A binder for this site had to reconcile opposite kinds of chemistry. Arginine and glutamate side chains lay alongside exposed leucines, small hydroxyl groups and loop backbone, and covering a polar group costs energy unless the binder replaces the water it displaces. The target was a response regulator transcription factor from the Terrabacteria group, possibly a single domain of it. All structures and binding outcomes described here were computed predictions, with none measured.

Target sequence: MAGCRLSPREREVLGLVAEGRTNAEVAALLGISSETVKTHVSRILAKLGVQSRHQAAAWWQRKGPREPDGKEPTAGG

Starting antibody Fv: VH: QVQLVQSGAELKKPGSSVKVSCKASGYTSIYFNFNWVKQAPGQGLEWIGRILYYNGITHYNQDFKDKATLTVDKSTNTAYMELSSLRSEDTAVYYCARVYRNGKYDWGQGTLVTVSS VL: DIQMTQSPSTLSASVGDRVTITCKASENIDKELSWYQQKPGKAPKLLIYGTSNLYTGVPSRFSGSGSGTDFTLTISSLQPDDFATYYCGQNYDSPYTFGQGTKVEVK

Predicted complex (target, then binder):
């Protein structure tokens, strides 16, 4: 449903998609099947009220990195 | 097959911190992850968080967001987990793992962290 | 968070028995369900991934089935090496979660 908040996994998937990662690469990074990545992408499109991966990636570039997720990334050294 | 070798057991005092290492070998792709899992004595498995190798992005279980910090050193293919402000309930075996497609976990051997005065 | 509930928590069985362990997810996880075996003092060992795929070297007496929210691990004829604790785990959504475990012990 359009307007619903993205789940933590959906935010992860969308962030990787917006970088240009393929479904196979996302699957490898997150330890899930490519079919499950497709499921998450479908849910993302519905929640954002957009019709394509490209539109979802554009949304991420404007708003995605700024949403709270509970813990900021840590520097690796 | 990828092998994960963790650092040795640690005995720590309350209030201190500990840094556990997990060295990966046999890997051929940058699109992989390191996951950390806690198992307290006699208890089940609890996911702490994950760090992606290629970009360092982390995702934490909310229960551990103020306890654990995950990093990776690409030059040595080594992941680290630091636990801060140690308390007795942090006593556990800590596993690193890689999770492949379809939920295939490859587990390290585990690192016992004991917190006592 | 997706809760994973295993049943039973403890199971007493004899060599040769057919053993069935169930795992229920609080929401649909497609087929993103794995089964692990753990013996005391050892790391968990993968048995089955993607609900029904046997991991390399795992005996064919182990099988998995299910989808969505209901999953089953079956040991067709229990062997002495199979007395252990079994966990299911999902990585469909973060945080990754595990069932509480099922201890299979000698009757």

Numbering ran sequentially along each chain. Antibody residues are labelled heavy or light, and all others belong to the target. Each trial was compared with the parent, meaning the best design up to that point.

Trial 1 combined heavy R101P in CDR-H3 with light D30L in CDR-L1. The arginine had rested against target A27 and A28, and the aspartate had hydrogen-bonded to T39. The variant was superior by the score and became the parent. Proline kept the A28 contact, while leucine lay against T36 and T39. Proline may have stiffened its loop and leucine may have suited the threonine methyl groups, but their contributions could not be separated.

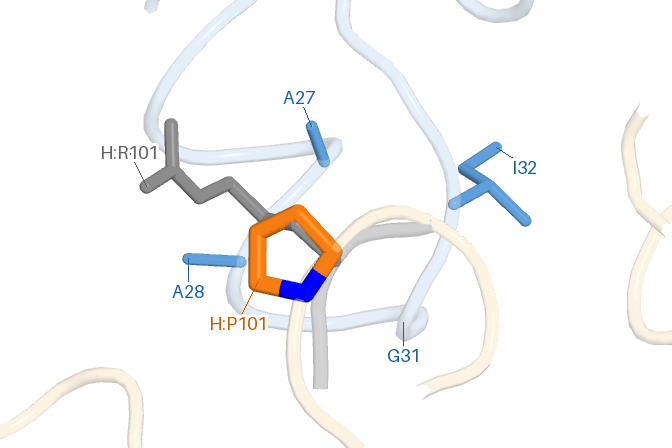
Heavy R101P beside target A27, A28, G31 and I32, with the old side chain gray, the new one orange and target residues blue. Only one of the repeated predictions is pictured each time, with dashes for its possible hydrogen bonds; some don't hold up in repeat predictions, and the text doesn't count them.

Trial 2 paired heavy L52A with heavy Y100H. The leucine, in CDR-H2, had contacted target L29, whereas the tyrosine only grazed G31 and I32. This design ranked far lower, and no reliable complex was predicted. Shortening the leucine could have uncovered a hydrophobic patch, though the histidine might equally have disturbed CDR-H3.

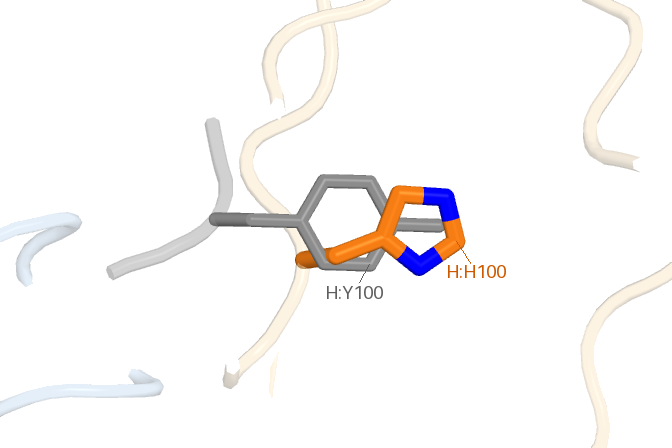
Heavy Y100H laid onto the parent's pose, with no target residue near enough to draw.

In trial 3, heavy N55Y accompanied light Y92L. The asparagine had scarcely reached target E19. The tyrosine, in CDR-L3, had lain against T36 and H40 and hydrogen-bonded to R43 and, through its backbone, R9. The result was far inferior by the score, with the binding mode left uncertain. Losing that well-connected ring was a plausible cause, as was added bulk near E19.

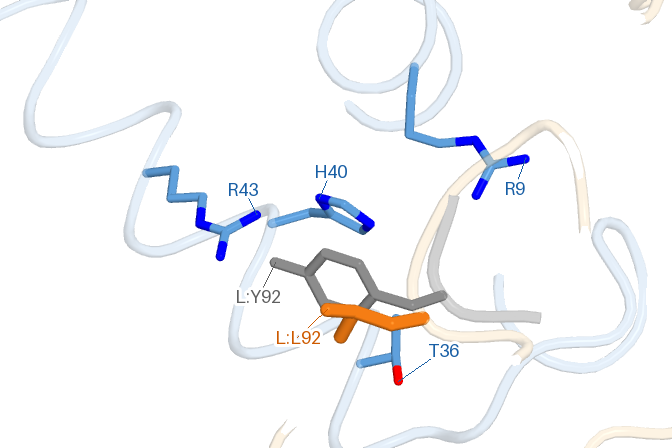
Light Y92L with target R9, T36, H40 and R43.

Trial 4 made one mutation, heavy Y31T, at a CDR-H1 tyrosine that hydrogen-bonded to target E25 and contacted E25, A28 and L29. The ranking hardly moved, and the parent was retained. Threonine touched the same residues without the hydrogen bond, suggesting that modest surface contact was enough here.

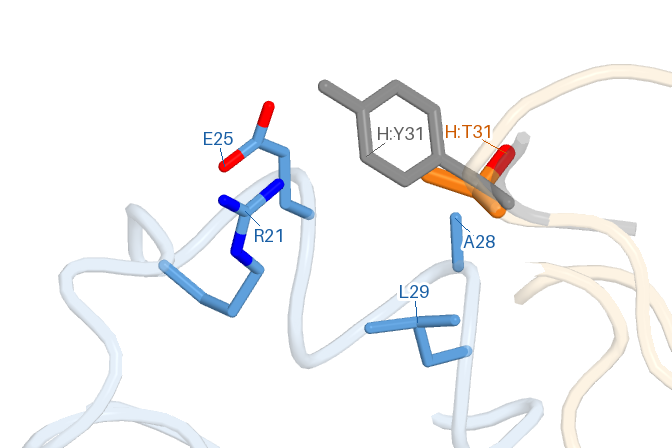
Heavy Y31T with target R21, E25, A28 and L29.

Trial 5 brought together heavy Y54F, heavy G103I and light L30F. The tyrosine had hydrogen-bonded to target E19 and touched R21 and L29, the glycine had made a backbone hydrogen bond with G31, and the leucine had covered T36 and T39. The combination ranked far lower and could not be placed dependably on the target. Crowding by isoleucine or the new light-chain ring was possible, but no single mutation could be blamed.

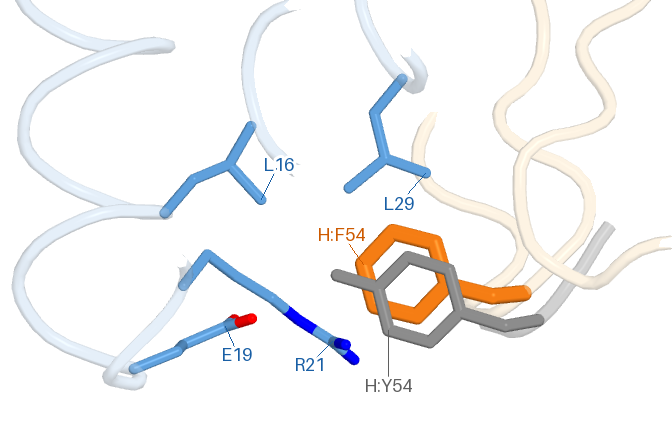
Heavy Y54F with target L16, E19, R21 and L29.

Trial 6 introduced heavy L52F and heavy N55R, replacing the leucine against target L29 and the asparagine at the fringe of E19. By the score, the pair was inferior. Phenylalanine reached L29 and L30 and arginine formed a salt bridge with E19, while heavy Y54 lost contact with R21. These apparent gains did not explain the drop, although an exposed salt bridge often repays little of its desolvation cost.

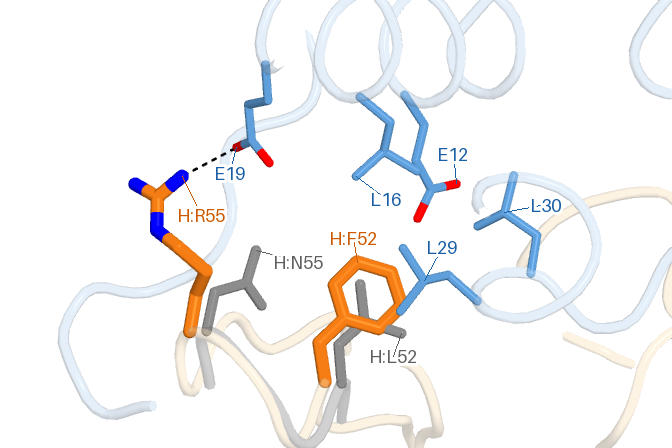
Heavy L52F and heavy N55R with target E12, L16, E19, L29 and L30.

Trial 7 comprised heavy P101R, light L30I and light E32D. Proline had touched target A28, and leucine T36 and T39. The glutamate had nestled against I32 and T36, hydrogen-bonding to T36 and to the side chain and backbone of S33. The variant ranked lower. Aspartate preserved that network, but isoleucine only brushed the threonines, arginine met A27 instead of A28, and heavy L52 lost L29. Looser nonpolar contact was a reasonable explanation.

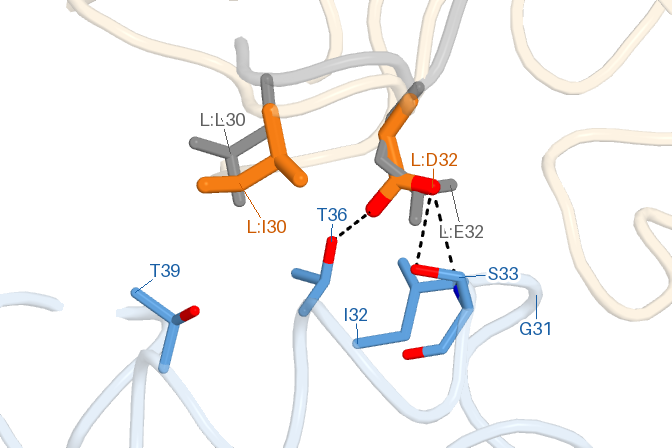
Light E32D and light L30I with target G31, I32, S33, T36 and T39.

Trial 8 tested heavy G103Q, at the glycine whose backbone bonded to target G31. It ranked about level with the parent and was not carried forward. Glutamine lay against G31 and I32 without the backbone bond. Heavy L52, V99 and K102's eventual site were not the only ones affected, as contacts also appeared near target K71 and P73. Gains and losses may simply have cancelled.

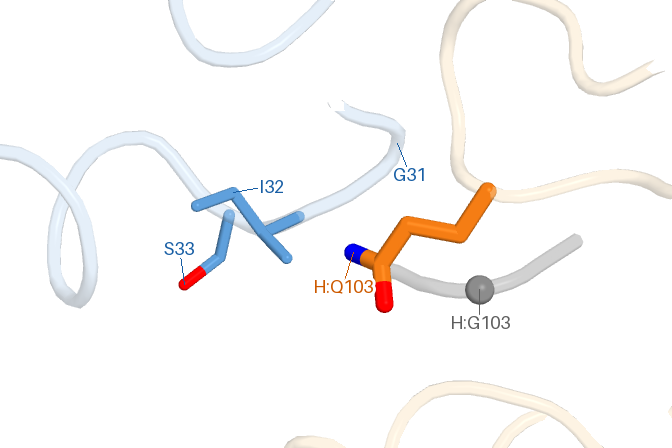
Heavy G103Q with target G31, I32 and S33.

In trial 9, heavy N102K replaced a CDR-H3 asparagine that leaned on target S33. This variant ranked higher and took over as parent. Lysine touched the same serine and found no new partner, so the contacts left the gain unexplained.

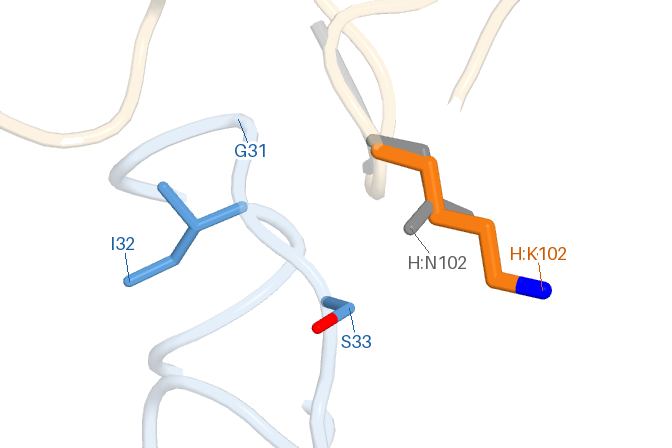
Heavy N102K with target G31, I32 and S33.

Trial 10 joined heavy L52R to light Y96F. The leucine had contacted target L29, and the tyrosine had hydrogen-bonded to the backbone of L30. The score placed this design far below the parent. Arginine touched L16 and paired with E19 instead of covering L29, while phenylalanine made only faint contact with R9 and L30. Giving up hydrophobic cover, leaving a backbone group unpartnered, or both could have been responsible.

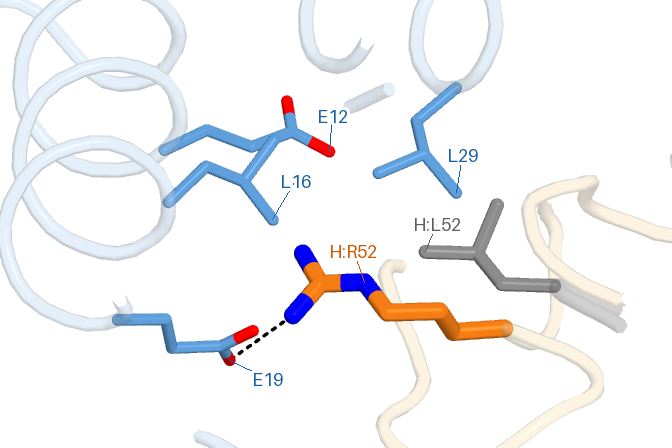
Heavy L52R with target E12, L16, E19 and L29.

Trial 11 examined heavy P101L alone, where proline sat against target A27 and A28. The leucine variant was inferior by the score. It merely skimmed A28 and G31, heavy V99 lost contact with G31, and light S94 lost its hydrogen bond to R9. Proline's compact ring and constrained backbone probably fitted this spot better, so hydrophobicity alone seemed insufficient.

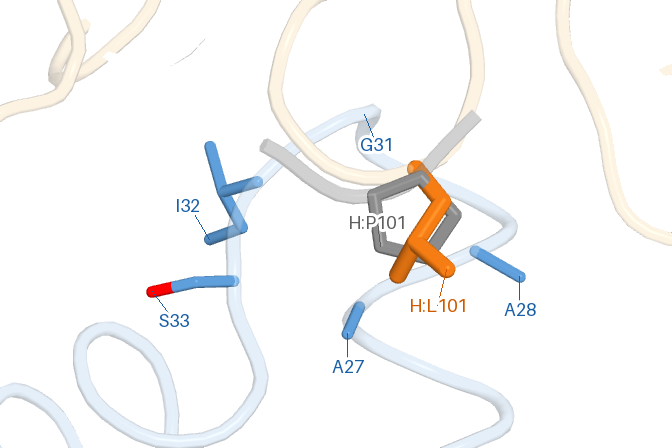
Heavy P101L with target A27, A28, G31, I32 and S33.

Trial 12 made light S94L, at a CDR-L3 serine that hydrogen-bonded to target R9. The design ranked higher and became the new parent. Leucine gave up the bond and settled against P8. Nonpolar contact with the proline ring may have been worth more than a hydrogen bond that water could also supply.

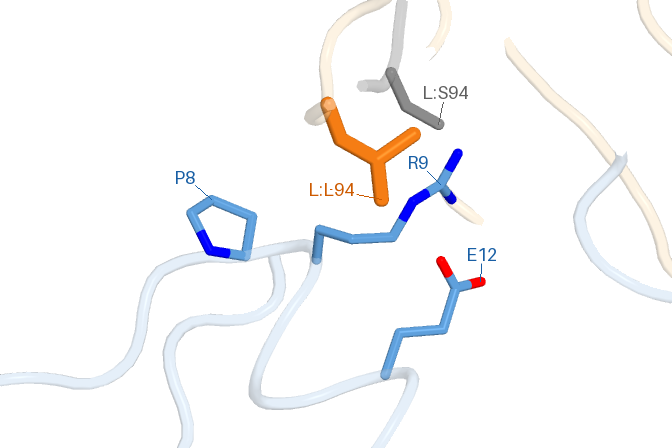
Light S94L with target P8, R9 and E12.

Trial 13 combined heavy Y54L, heavy P101L and light L30N. The tyrosine had bonded to target E19 and touched L29, the proline had met A28, and the leucine had covered T36 and T39. The score was essentially unchanged, so the parent stayed. Heavy L54 kept the L29 contact, heavy L101 hardly reached the target, and light N30 hydrogen-bonded to both threonines. Since heavy P101L alone had ranked lower, the other mutations may have compensated, and the E19 hydrogen bond appeared dispensable in this combination.

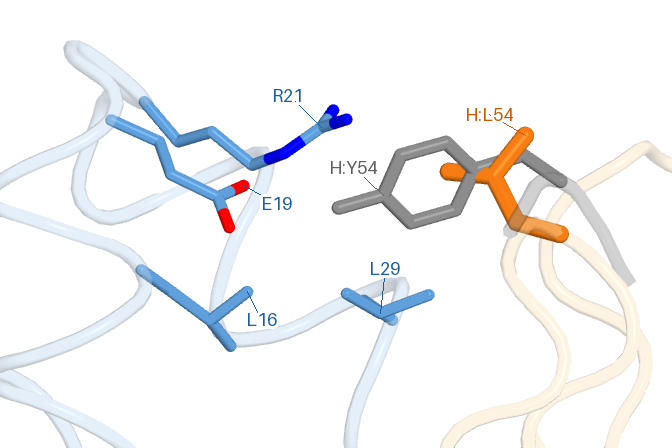
Heavy Y54L with target L16, E19, R21 and L29.

Trial 14 involved heavy R50K, light N91S and light Y92F. The arginine had formed a salt bridge with target E12 while lying near the like-charged R9. Both light residues had bonded to R9 through their backbones, and the tyrosine had also lain against T36 and H40. This set was superior by the score and was adopted as the parent. All those interactions persisted, including the close approach of like charges, and light F92 added a backbone hydrogen bond to H40. Slightly smaller side chains may have eased the fit around R9, though none could be credited individually.

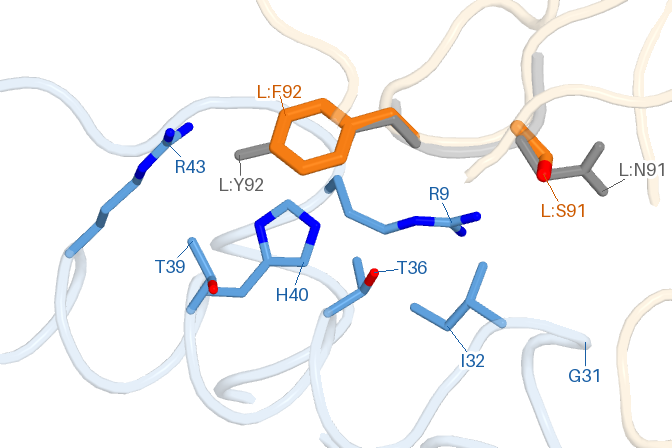
Light Y92F and light N91S with target R9, G31, I32, T36, T39, H40 and R43.

Trial 15 was light E32A, at the glutamate that touched target I32 and hydrogen-bonded to S33 and T36. The variant ranked far lower. Alanine retained only a glancing contact with T36, and light L30 lost that threonine too. With no other mutation present, this was strong evidence that the carboxylate's hydrogen bonds and surrounding contacts anchored the predicted interface.

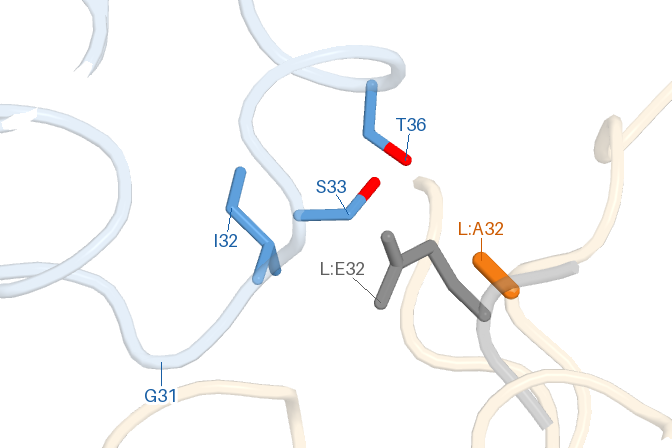
Light E32A with target G31, I32, S33 and T36.

Trial 16 paired heavy K50N with light L94M. The lysine had bridged to target E12 close to R9, while the leucine, in this parent, only lightly touched P8, R9 and E12. The pair proved far inferior by the score. Methionine contacted P8 and E12, but asparagine held no consistent contact with the target. The lost salt bridge was the likelier cause, despite relief from the repulsion with R9, although methionine could not be excluded.

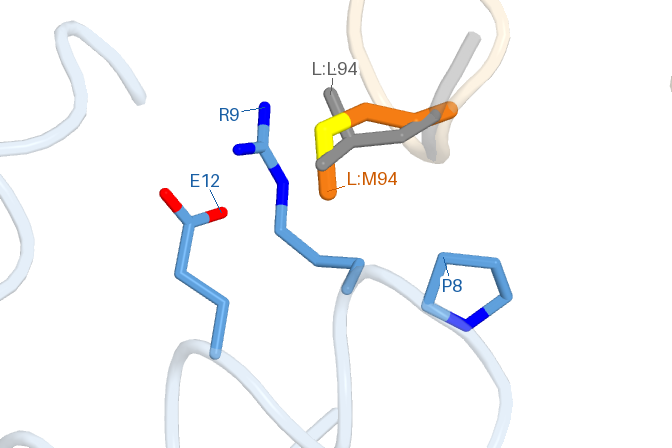
Light L94M with target P8, R9 and E12.

The best design overall came from trial 14. It carried heavy R50K, R101P and N102K together with light D30L, N91S, Y92F and S94L, ranked far higher than the starting antibody, and had a confidently predicted interface.

Final sequence: VH: QVQLVQSGAELKKPGSSVKVSCKASGYTSIYFNFNWVKQAPGQGLEWIGKILYYNGITHYNQDFKDKATLTVDKSTNTAYMELSSLRSEDTAVYYCARVYPKGKYDWGQGTLVTVSS VL: DIQMTQSPSTLSASVGDRVTITCKASENILKELSWYQQKPGKAPKLLIYGTSNLYTGVPSRFSGSGSGTDFTLTISSLQPDDFATYYCGQSFDLPYTFGQGTKVEVK

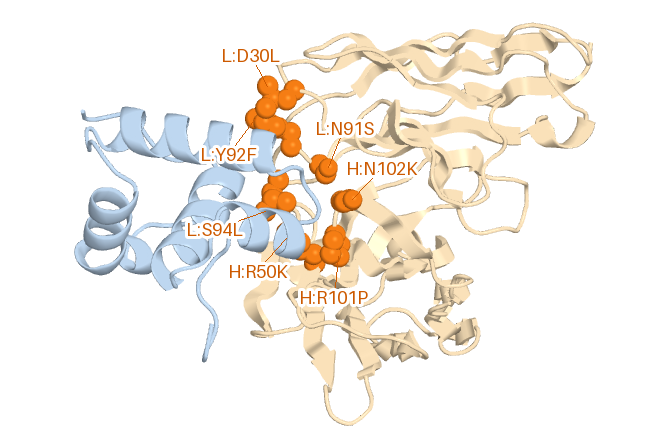
The whole final complex, with the target pale blue, the binder pale orange and side chains that differ from the start as orange spheres.

The predictions favored a binder with polar anchors and closely fitted nonpolar surface between them. The clearest anchor was a carboxylate at light 32 facing target S33 and T36. The best design also held a positive charge at heavy 50 against E12, an aromatic ring at light 92 against T36 and H40, and a tyrosine at light 96, with CDR-L3 backbone bonding to R9. Around these, the predictions favored proline at heavy 101 beside A28, lysine at heavy 102, and leucine at light 94 near P8. Leucines at light 30 and heavy 52 also featured, though they were only ever varied alongside other mutations. Heavy 31 and heavy 103 each tolerated a substitution. The changes to avoid were stripping the polar anchors, replacing the proline with a flexible side chain on its own, and exchanging heavy L52 while reaching for a salt bridge with E19.